Antibody Fv against a HicA-family toxin: mutation notes

Target sequence (HicA-family toxin): MPSIKPIHYKKVVKVFKHSGWIYDRTKGDHMIFLKRGFIRPVVIPKYKTVPVFIIKNNLRTAGIENIEYFDLLKL
Starting antibody, heavy-chain then light-chain variable domain: VH: QVQLQQSGAELMKPGASVKISCKATGYISSNTVLAWVKQRPGHGLEWIGEIYLGTSYINYNEKFKGKATFTADTSSNTAYMQLSSLTSEDSAVYYCAREYQNRDYFEYWGQGTTLTVSS VL: DIQMTQTTSSLSASLGDRVTISCRASQDYEGPSNWYQQKPDGTVKLLIYYYKSLASGVPSRFSGSGSGTDYSLTISNLEQEDIATYFCQQSGLRVVTFGGGTKLEIK

Folding the sequences together gives this model.
Amino acid sequence: MPSIKPIHYKKVVKVFKHSGWIYDRTKGDHMIFLKRGFIRPVVIPKYKTVPVFIIKNNLRTAGIENIEYFDLLKL
Amino acid sequence: QVQLQQSGAELMKPGASVKISCKATGYISSNTVLAWVKQRPGHGLEWIGEIYLGTSYINYNEKFKGKATFTADTSSNTAYMQLSSLTSEDSAVYYCAREYQNRDYFEYWGQGTTLTVSS
Amino acid sequence: DIQMTQTTSSLSASLGDRVTISCRASQDYEGPSNWYQQKPDGTVKLLIYYYKSLASGVPSRFSGSGSGTDYSLTISNLEQEDIATYFCQQSGLRVVTFGGGTKLEIK
Repeated sequence: MPSIKPIHYKKVVKVFKHSGWIYDRTKGDHMIFLKRGFIRPVVIPKYKTVPVFIIKNNLRTAGIENIEYFDLLKL
Repeated sequence: QVQLQQSGAELMKPGASVKISCKATGYISSNTVLAWVKQRPGHGLEWIGEIYLGTSYINYNEKFKGKATFTADTSSNTAYMQLSSLTSEDSAVYYCAREYQNRDYFEYWGQGTTLTVSS
Repeated sequence: DIQMTQTTSSLSASLGDRVTISCRASQDYEGPSNWYQQKPDGTVKLLIYYYKSLASGVPSRFSGSGSGTDYSLTISNLEQEDIATYFCQQSGLRVVTFGGGTKLEIK
């Protein structure tokens, strides 16, 4: 199983959009996404390199397992 | 392997109520969402709403609020949809379908339940 | 809310043909689109999820594609068992939306 690595925010955004998260708004330098049935938003900072812990926190919020993350990255 | 078994066909009179069941067998997790879908003859598929088995949270399509009521019995892994104040517009095949909460597709479908409303 | 439009309600084709079924979303939120097959007996199965991924047990002659608002399902080397109605689908914030369906018939 490969490890999750820091990547550009646009790639992180694509993962969540591909899993059905819908862009709501940008607040400061971070993008906020909503999904039906979820109380907590996905929040992605507009960084050239998004730290792994931010990616993992958002995957946890979205209920996305690591294997699913890598599948979504390939889309 | 998940299977969804729906109750049998129903013949009902206008103004009555009916309750359709959907029993899930196989692996059922707290992330399970059961959706209900309507298909009238000559029409496409129309999403009625969904029930989240882990939290008992319910989302109704606004078009079906007041028409459909969802319940579930987690001890038997059975979801129910009650349709009230039946009219001929309610004559359709009704499906239950399962999705994982973190995915936006319906992997497993019940066989469908035909409802006929006639006087 | 997202509307899904399948402008072609029925298609006729011959065995062995390649057919393409189209679907258009009313807005581009870059979310997943999925495809379902409904057999004449009413049985519904998932064919394609996340634009182009084949569901388990689906023959490789089925493929999905699309980007932006335009999505398609392609069946190559059409077989008798492929007679069905095909629906596209996306999920919005408030509702799940299906296309109107495209019924595939054999000439």

The target is an addiction module toxin of the HicA family, from Bacteria candidate phyla; HicA proteins are the toxin half of toxin-antitoxin pairs. Residues are numbered sequentially along each chain as shown, not by an antibody scheme.

The site is strongly basic. K14, K17, K35 and R36 of the target supply positive charge, E68 adds a negative spot, and I22, L34, F38 and L75 offer greasy surface. In the starting model, heavy-chain E50 and E99 both form salt bridges with target R36, D104 pairs with K35, and R103 pairs with E68. Heavy-chain N102 sits against G63, and Q101 against F38. On the light chain, E30 pairs with K14 and K17, Y51 and P32 rest on H18, L93 fills the space around I22, L34 and K35, and G92 makes a backbone hydrogen bond to R36. Structures and outcomes here are all computed, not measured: each mutation's effect comes from comparing a structure prediction model's interface scores. Whether any of these antibodies really binds is unknown.

1. The first mutant is light-chain G92L/L93I, two neighbouring changes in CDR-L3. G92 makes a backbone hydrogen bond to target R36, and L93 packs against I22, L34 and K35. The binding outcome for G92L/L93I, with the running best (here the starting antibody) as the point of comparison, is predicted to be a large loss. The model gives no reliable placement for the new side chains, so their contacts are unknown. Swapping glycine for a bulky residue may disturb the loop, but the pair does not show which mutation matters more. The starting antibody is kept.

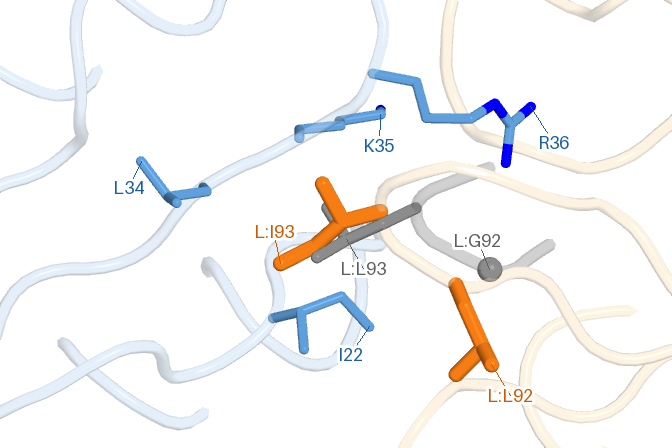
Close-up of light-chain G92L/L93I with target residues I22, L34, K35 and R36; old side chains are gray, new ones orange and target residues blue. In every panel, a dashed line is a polar contact in that particular model; the text counts only contacts that most of the models share.

2. Next is heavy-chain N59W/D104Y. N59, in CDR-H2, only grazes target R36, while D104, in CDR-H3, forms a salt bridge with K35. Predicted affinity after N59W/D104Y stands below that of the running best. The modelled pose is too uncertain to read new contacts from. Tyrosine has no negative charge to offer K35, which may contribute, though the added tryptophan could equally be at fault. The starting antibody stays in place.

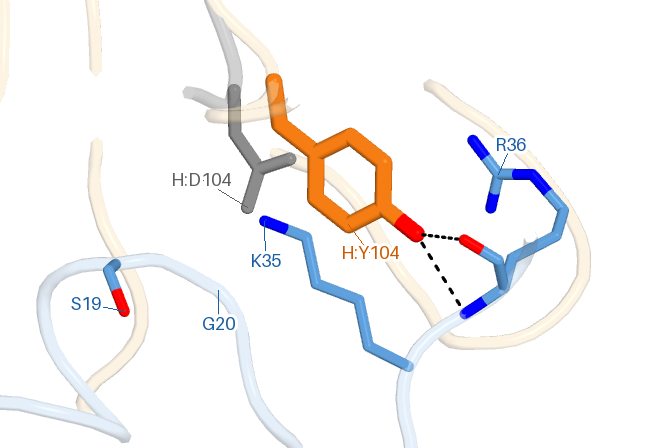
Close-up of heavy-chain D104Y with target residues S19, G20, K35 and R36.

3. This mutant returns to position 104 and adds its CDR-H3 neighbour: heavy-chain Q101L/D104S. Q101 packs against target F38, and D104 holds its salt bridge with K35. Variant Q101L/D104S on the heavy chain; predicted affinity increased relative to the running best. L101 now packs on both G37 and F38, and S104 hydrogen-bonds to K35 and to the backbone of S19. A greasy side chain plausibly suits F38 better than a polar one, and serine keeps a polar link to K35 without the charge. The two are not separated, so the credit is shared. Q101L/D104S becomes the running best.

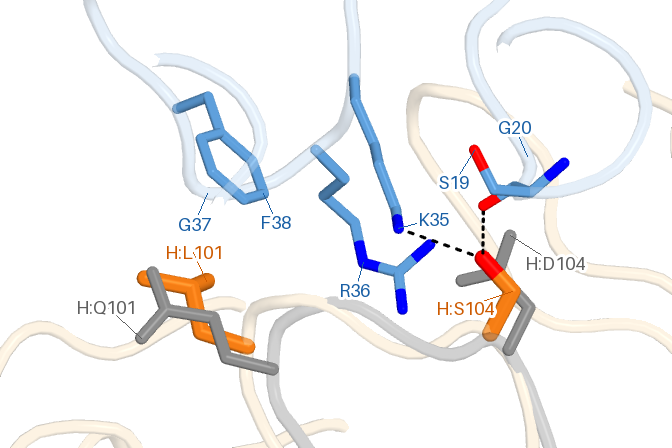
Close-up of heavy-chain Q101L/D104S with target residues S19, G20, K35, R36, G37 and F38.

4. One mutation on each chain follows: heavy-chain E50Q with light-chain Y51T. E50 forms a salt bridge with target R36; Y51, in CDR-L2, packs on H18 and hydrogen-bonds to it. The binding outcome for E50Q/Y51T, with the running best as the point of comparison, is predicted to be a large loss. No trustworthy pose shows what replaces those contacts. Glutamine is neutral and threonine has no aromatic ring, so either change could weaken its own side of the site. The running best is unchanged.

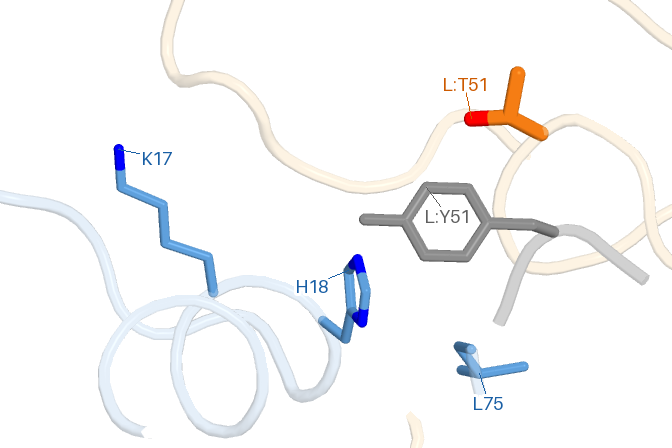
Close-up of light-chain Y51T with target residues K17, H18 and L75.

5. Heavy-chain R103K exchanges one basic residue for another in CDR-H3. R103 forms a salt bridge with target E68. Predicted affinity after R103K stands level with that of the running best. K103 makes the same salt bridge, which fits the idea that positive charge is what counts here. With nothing gained, R103 is retained.

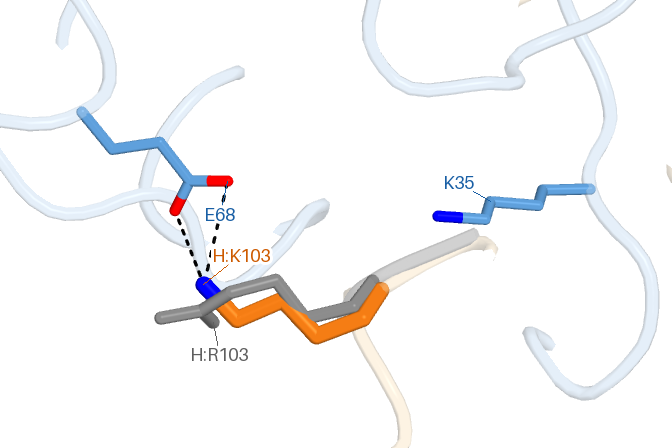
Close-up of heavy-chain R103K with target residues K35 and E68.

6. Heavy-chain N102V/S104Y changes two more CDR-H3 positions. N102 packs on target G63 and hydrogen-bonds to its backbone; S104 hydrogen-bonds to K35 and to the backbone of S19. Variant N102V/S104Y on the heavy chain; predicted affinity decreased strongly relative to the running best. The new side chains cannot be placed with confidence. Tyrosine is much larger than serine and may not fit where S104 sits, but this mutant alone cannot say which mutation does the harm. Neither is carried forward.

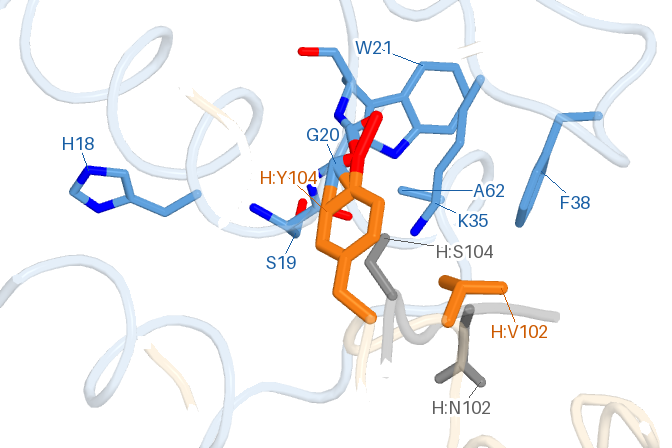
Close-up of heavy-chain N102V/S104Y with target residues H18, S19, G20, W21, K35, F38 and A62.

7. Light-chain G92E puts an acidic side chain at the CDR-L3 glycine whose backbone hydrogen-bonds to target R36. The binding outcome for G92E, with the running best as the point of comparison, is predicted to be a large loss. The model settles on no dependable position for E92. On charge alone, glutamate beside arginine looks attractive, so the likelier problem is that this spot tolerates no side chain of that size. G92 remains.

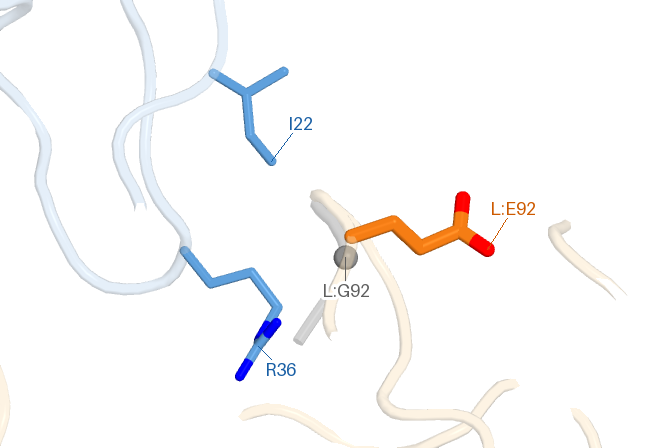
Close-up of light-chain G92E with target residues I22 and R36.

8. Heavy-chain N102V is now tried by itself. N102 still packs on target G63 and hydrogen-bonds to its backbone. Predicted affinity after N102V stands above that of the running best. V102 packs on I64, E68 and L72, and its backbone hydrogen-bonds to S19; nearby, heavy-chain Y100 gains a hydrogen bond to E68, while Y52 loses its packing on G37. Valine probably gains from the greasy I64 and L72. Since valine helps alone, the loss in mutant 6 points to S104Y. N102V joins the running best.

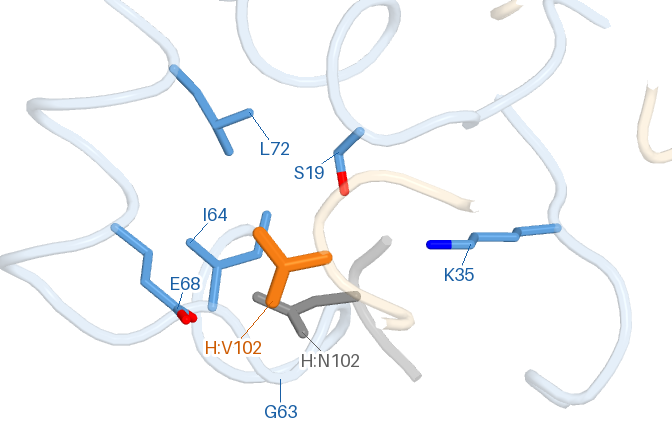
Close-up of heavy-chain N102V, the old binder laid onto the new pose, with target residues S19, K35, G63, I64, E68 and L72.

9. Light-chain E30Y/L93D alters CDR-L1 and CDR-L3 together. E30 forms a salt bridge with target K17, and L93 packs on I22, L34 and K35. Variant E30Y/L93D on the light chain; predicted affinity decreased strongly relative to the running best. The replacement contacts are not resolved. One mutation removes a charge that faces a lysine, and the other puts a charge against I22 and L34; both look unfavourable, and neither can be blamed alone. The running best stands.

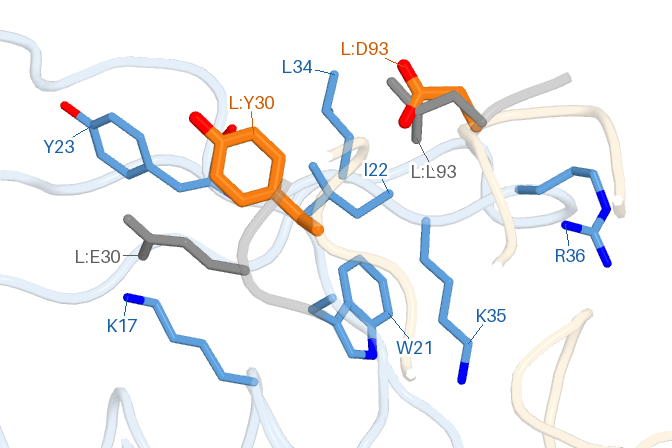
Close-up of light-chain E30Y/L93D, laid onto the earlier design's pose, with target residues K17, W21, I22, Y23, L34, K35 and R36.

10. Heavy-chain R103I tests the basic position again, this time without charge. In the current model R103 pairs with target D71 rather than E68. The binding outcome for R103I, with the running best as the point of comparison, is predicted to be a loss. I103 packs on L72, but V102 loses its packing on I64 and S104 loses its hydrogen bond to the S19 backbone. The new greasy contact seems not to repay the missing salt bridge, consistent with lysine having held level. R103 stays.

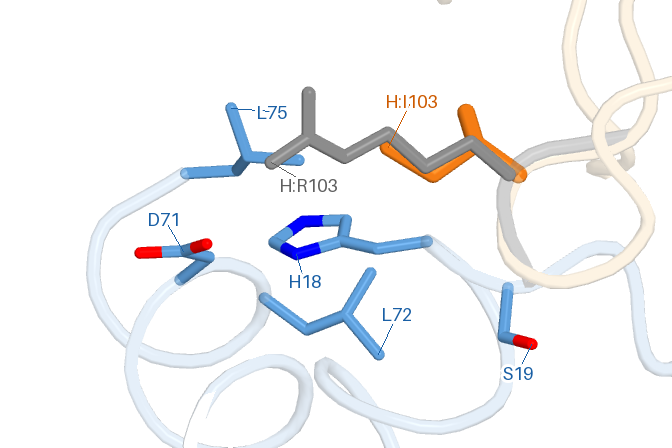
Close-up of heavy-chain R103I with target residues H18, S19, D71, L72 and L75.

11. Light-chain R94K is a conservative mutation at the edge of CDR-L3, where R94 only brushes target R36. Predicted affinity after R94K stands above that of the running best. K94 also just brushes R36, and no other contact is seen to change, so the contacts do not explain the gain. R94K is carried forward all the same.

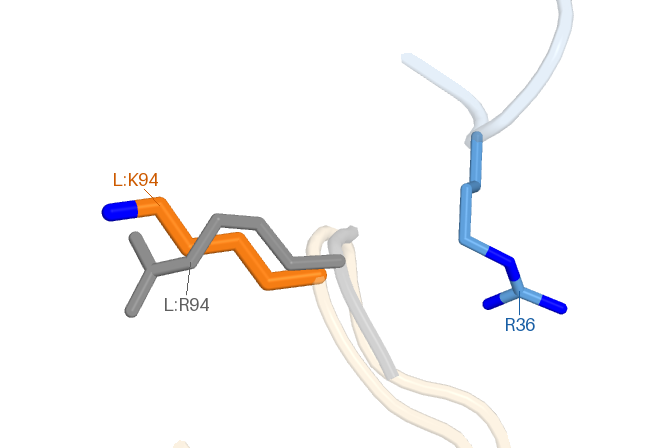
Close-up of light-chain R94K with target residue R36.

12. Heavy-chain L101D places an acid where leucine now sits. L101 makes a backbone hydrogen bond to target K35. Variant L101D on the heavy chain; predicted affinity decreased strongly relative to the running best. D101 has no steady contact with the target. V102 shifts its backbone hydrogen bond from S19 to K35 and loses its packing on E68, and light-chain Y50 comes away from H18. A charged side chain is likely a poor substitute for leucine near F38. L101 is kept.

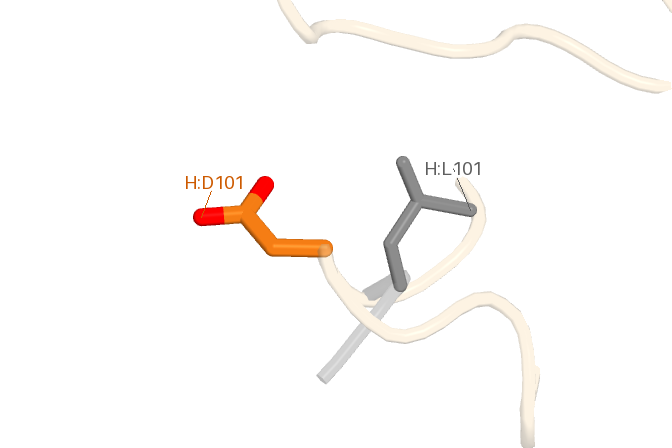
Close-up of heavy-chain L101D, the old binder laid onto the new pose, with no target residue close enough to be drawn.

13. Heavy-chain V102F enlarges the greasy side chain at 102. V102 packs on target I64 and E68, with a backbone hydrogen bond to S19. The binding outcome for V102F, with the running best as the point of comparison, is predicted to be a large loss. F102 packs on F38 instead, and its backbone bonds to K35. R103 gains a salt bridge with E68 and light-chain Y50 packs on S19, but Y100 loses its hydrogen bond to E68 and S104 its bond to the S19 backbone. Phenylalanine is probably too big for valine's place. V102 stays.

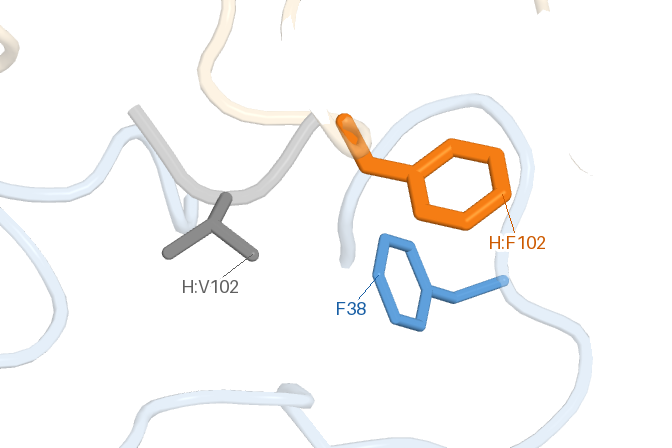
Close-up of heavy-chain V102F, the old binder laid onto the new pose, with target residue F38.

14. Heavy-chain V102A goes the other way and shrinks the side chain that packs on target I64 and E68. Predicted affinity after V102A stands below that of the running best. A102 keeps the backbone hydrogen bond to S19 and the packing on E68 but no longer reaches I64. The likely cost is lost greasy contact. V102 is retained.

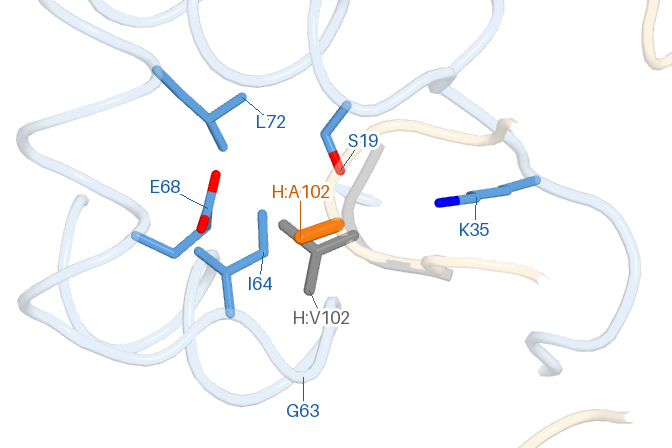
Close-up of heavy-chain V102A with target residues S19, K35, G63, I64, E68 and L72.

15. Light-chain P32Q/L93D pairs a CDR-L1 mutation with an acid at 93. P32 packs on target H18 and G20; L93 packs on I22, L34 and K35. Variant P32Q/L93D on the light chain; predicted affinity decreased strongly relative to the running best. The model does not commit to a pose for either new residue. Aspartate against I22 and L34 is a plausible cause, but the share owed to P32Q is unknown. Both original residues remain.

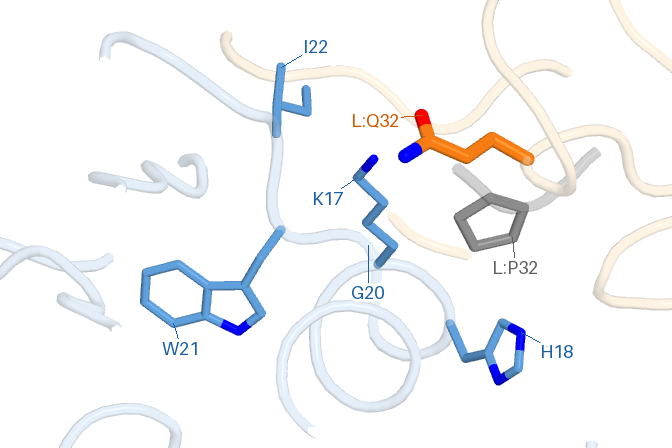
Close-up of light-chain P32Q, laid onto the earlier design's pose, with target residues K17, H18, G20, W21 and I22.

16. Heavy-chain E99L/V102H changes two CDR-H3 positions. E99 forms a salt bridge with target R36, and V102 packs on I64 and E68 with its backbone bonded to S19. The binding outcome for E99L/V102H, with the running best as the point of comparison, is predicted to be a loss. L99 finds no steady partner. H102 packs on G63 and E68, hydrogen-bonds to E68 and bonds through its backbone to K35; R103 pairs with E68, while S104 loses its bond to K35. The missing charge opposite R36 may weigh most, though the pair leaves this open. The running best holds.

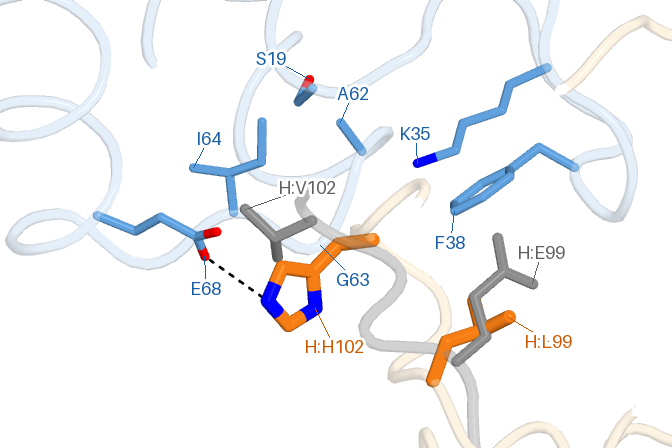
Close-up of heavy-chain E99L/V102H with target residues S19, K35, F38, A62, G63, I64 and E68.

17. Light-chain S53Y/S91N replaces two small serines, in CDR-L2 and CDR-L3. S53 barely meets target L75, and S91 sits lightly near I22 and R36. Predicted affinity after S53Y/S91N stands above that of the running best. Y53 packs on H18 and L75 and hydrogen-bonds to H18, while N91 hydrogen-bonds to R36. Light-chain Y50 gains packing on K17 as E30 loses its own. Larger side chains with polar groups probably make better use of this surface, though the two mutations are not separated. Both are carried forward.

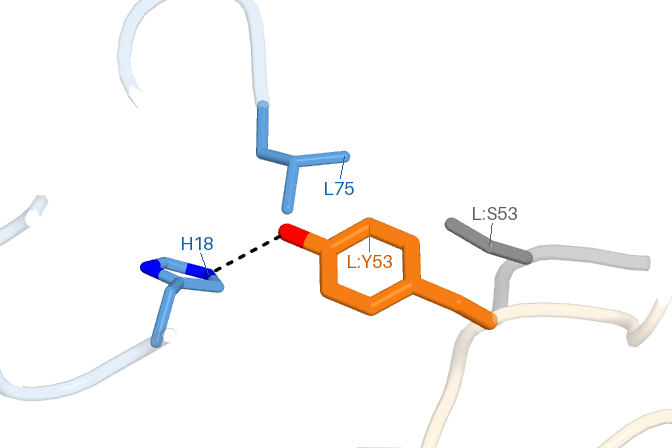
Close-up of light-chain S53Y with target residues H18 and L75.

The last mutant is the overall best. It carries heavy-chain Q101L, N102V and D104S with light-chain S53Y, S91N and R94K, and is predicted to bind far better than the starting antibody, with a confidently modelled interface.

Final antibody, heavy-chain then light-chain variable domain: VH: QVQLQQSGAELMKPGASVKISCKATGYISSNTVLAWVKQRPGHGLEWIGEIYLGTSYINYNEKFKGKATFTADTSSNTAYMQLSSLTSEDSAVYYCAREYLVRSYFEYWGQGTTLTVSS VL: DIQMTQTTSSLSASLGDRVTISCRASQDYEGPSNWYQQKPDGTVKLLIYYYKYLASGVPSRFSGSGSGTDYSLTISNLEQEDIATYFCQQNGLKVVTFGGGTKLEIK

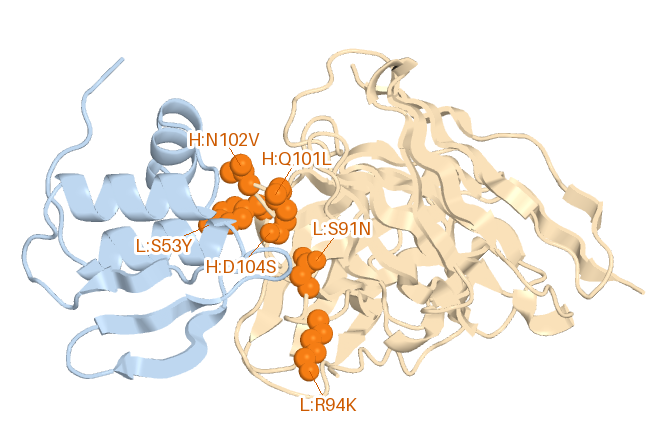
The whole final complex, with the target in pale blue, the binder in pale orange and the side chains that differ from the start as orange spheres.

What this target wants from a binder, as far as the predictions go, is acid for its basic patch and well-sized greasy side chains between the charges. Heavy-chain E50 and E99 both pair with target R36, and light-chain E30 pairs with K17. Keeping all three acidic is favored, although each was replaced only alongside another mutation. Heavy-chain 103 should stay basic: lysine matches arginine, while isoleucine is worse.

Heavy-chain 102 is the most clearly mapped position. Valine is favored over asparagine, alanine and phenylalanine, which argues for a medium-sized greasy side chain; histidine was seen only with E99L. At 101, leucine is favored and aspartate strongly disfavored. At 104, serine appears to suit the spot beside S19 and K35, and tyrosine should be avoided.

On the light chain, G92 is best left as glycine, since glutamate alone is predicted to be very costly. L93 belongs against I22 and L34; every mutant that changed it lost heavily, though always with a second mutation. Tyrosines at 51 and 53 suit H18, and asparagine at 91 can reach R36, with the evidence for all three coming from paired mutations. Lysine at 94 is favored for reasons the contacts do not show.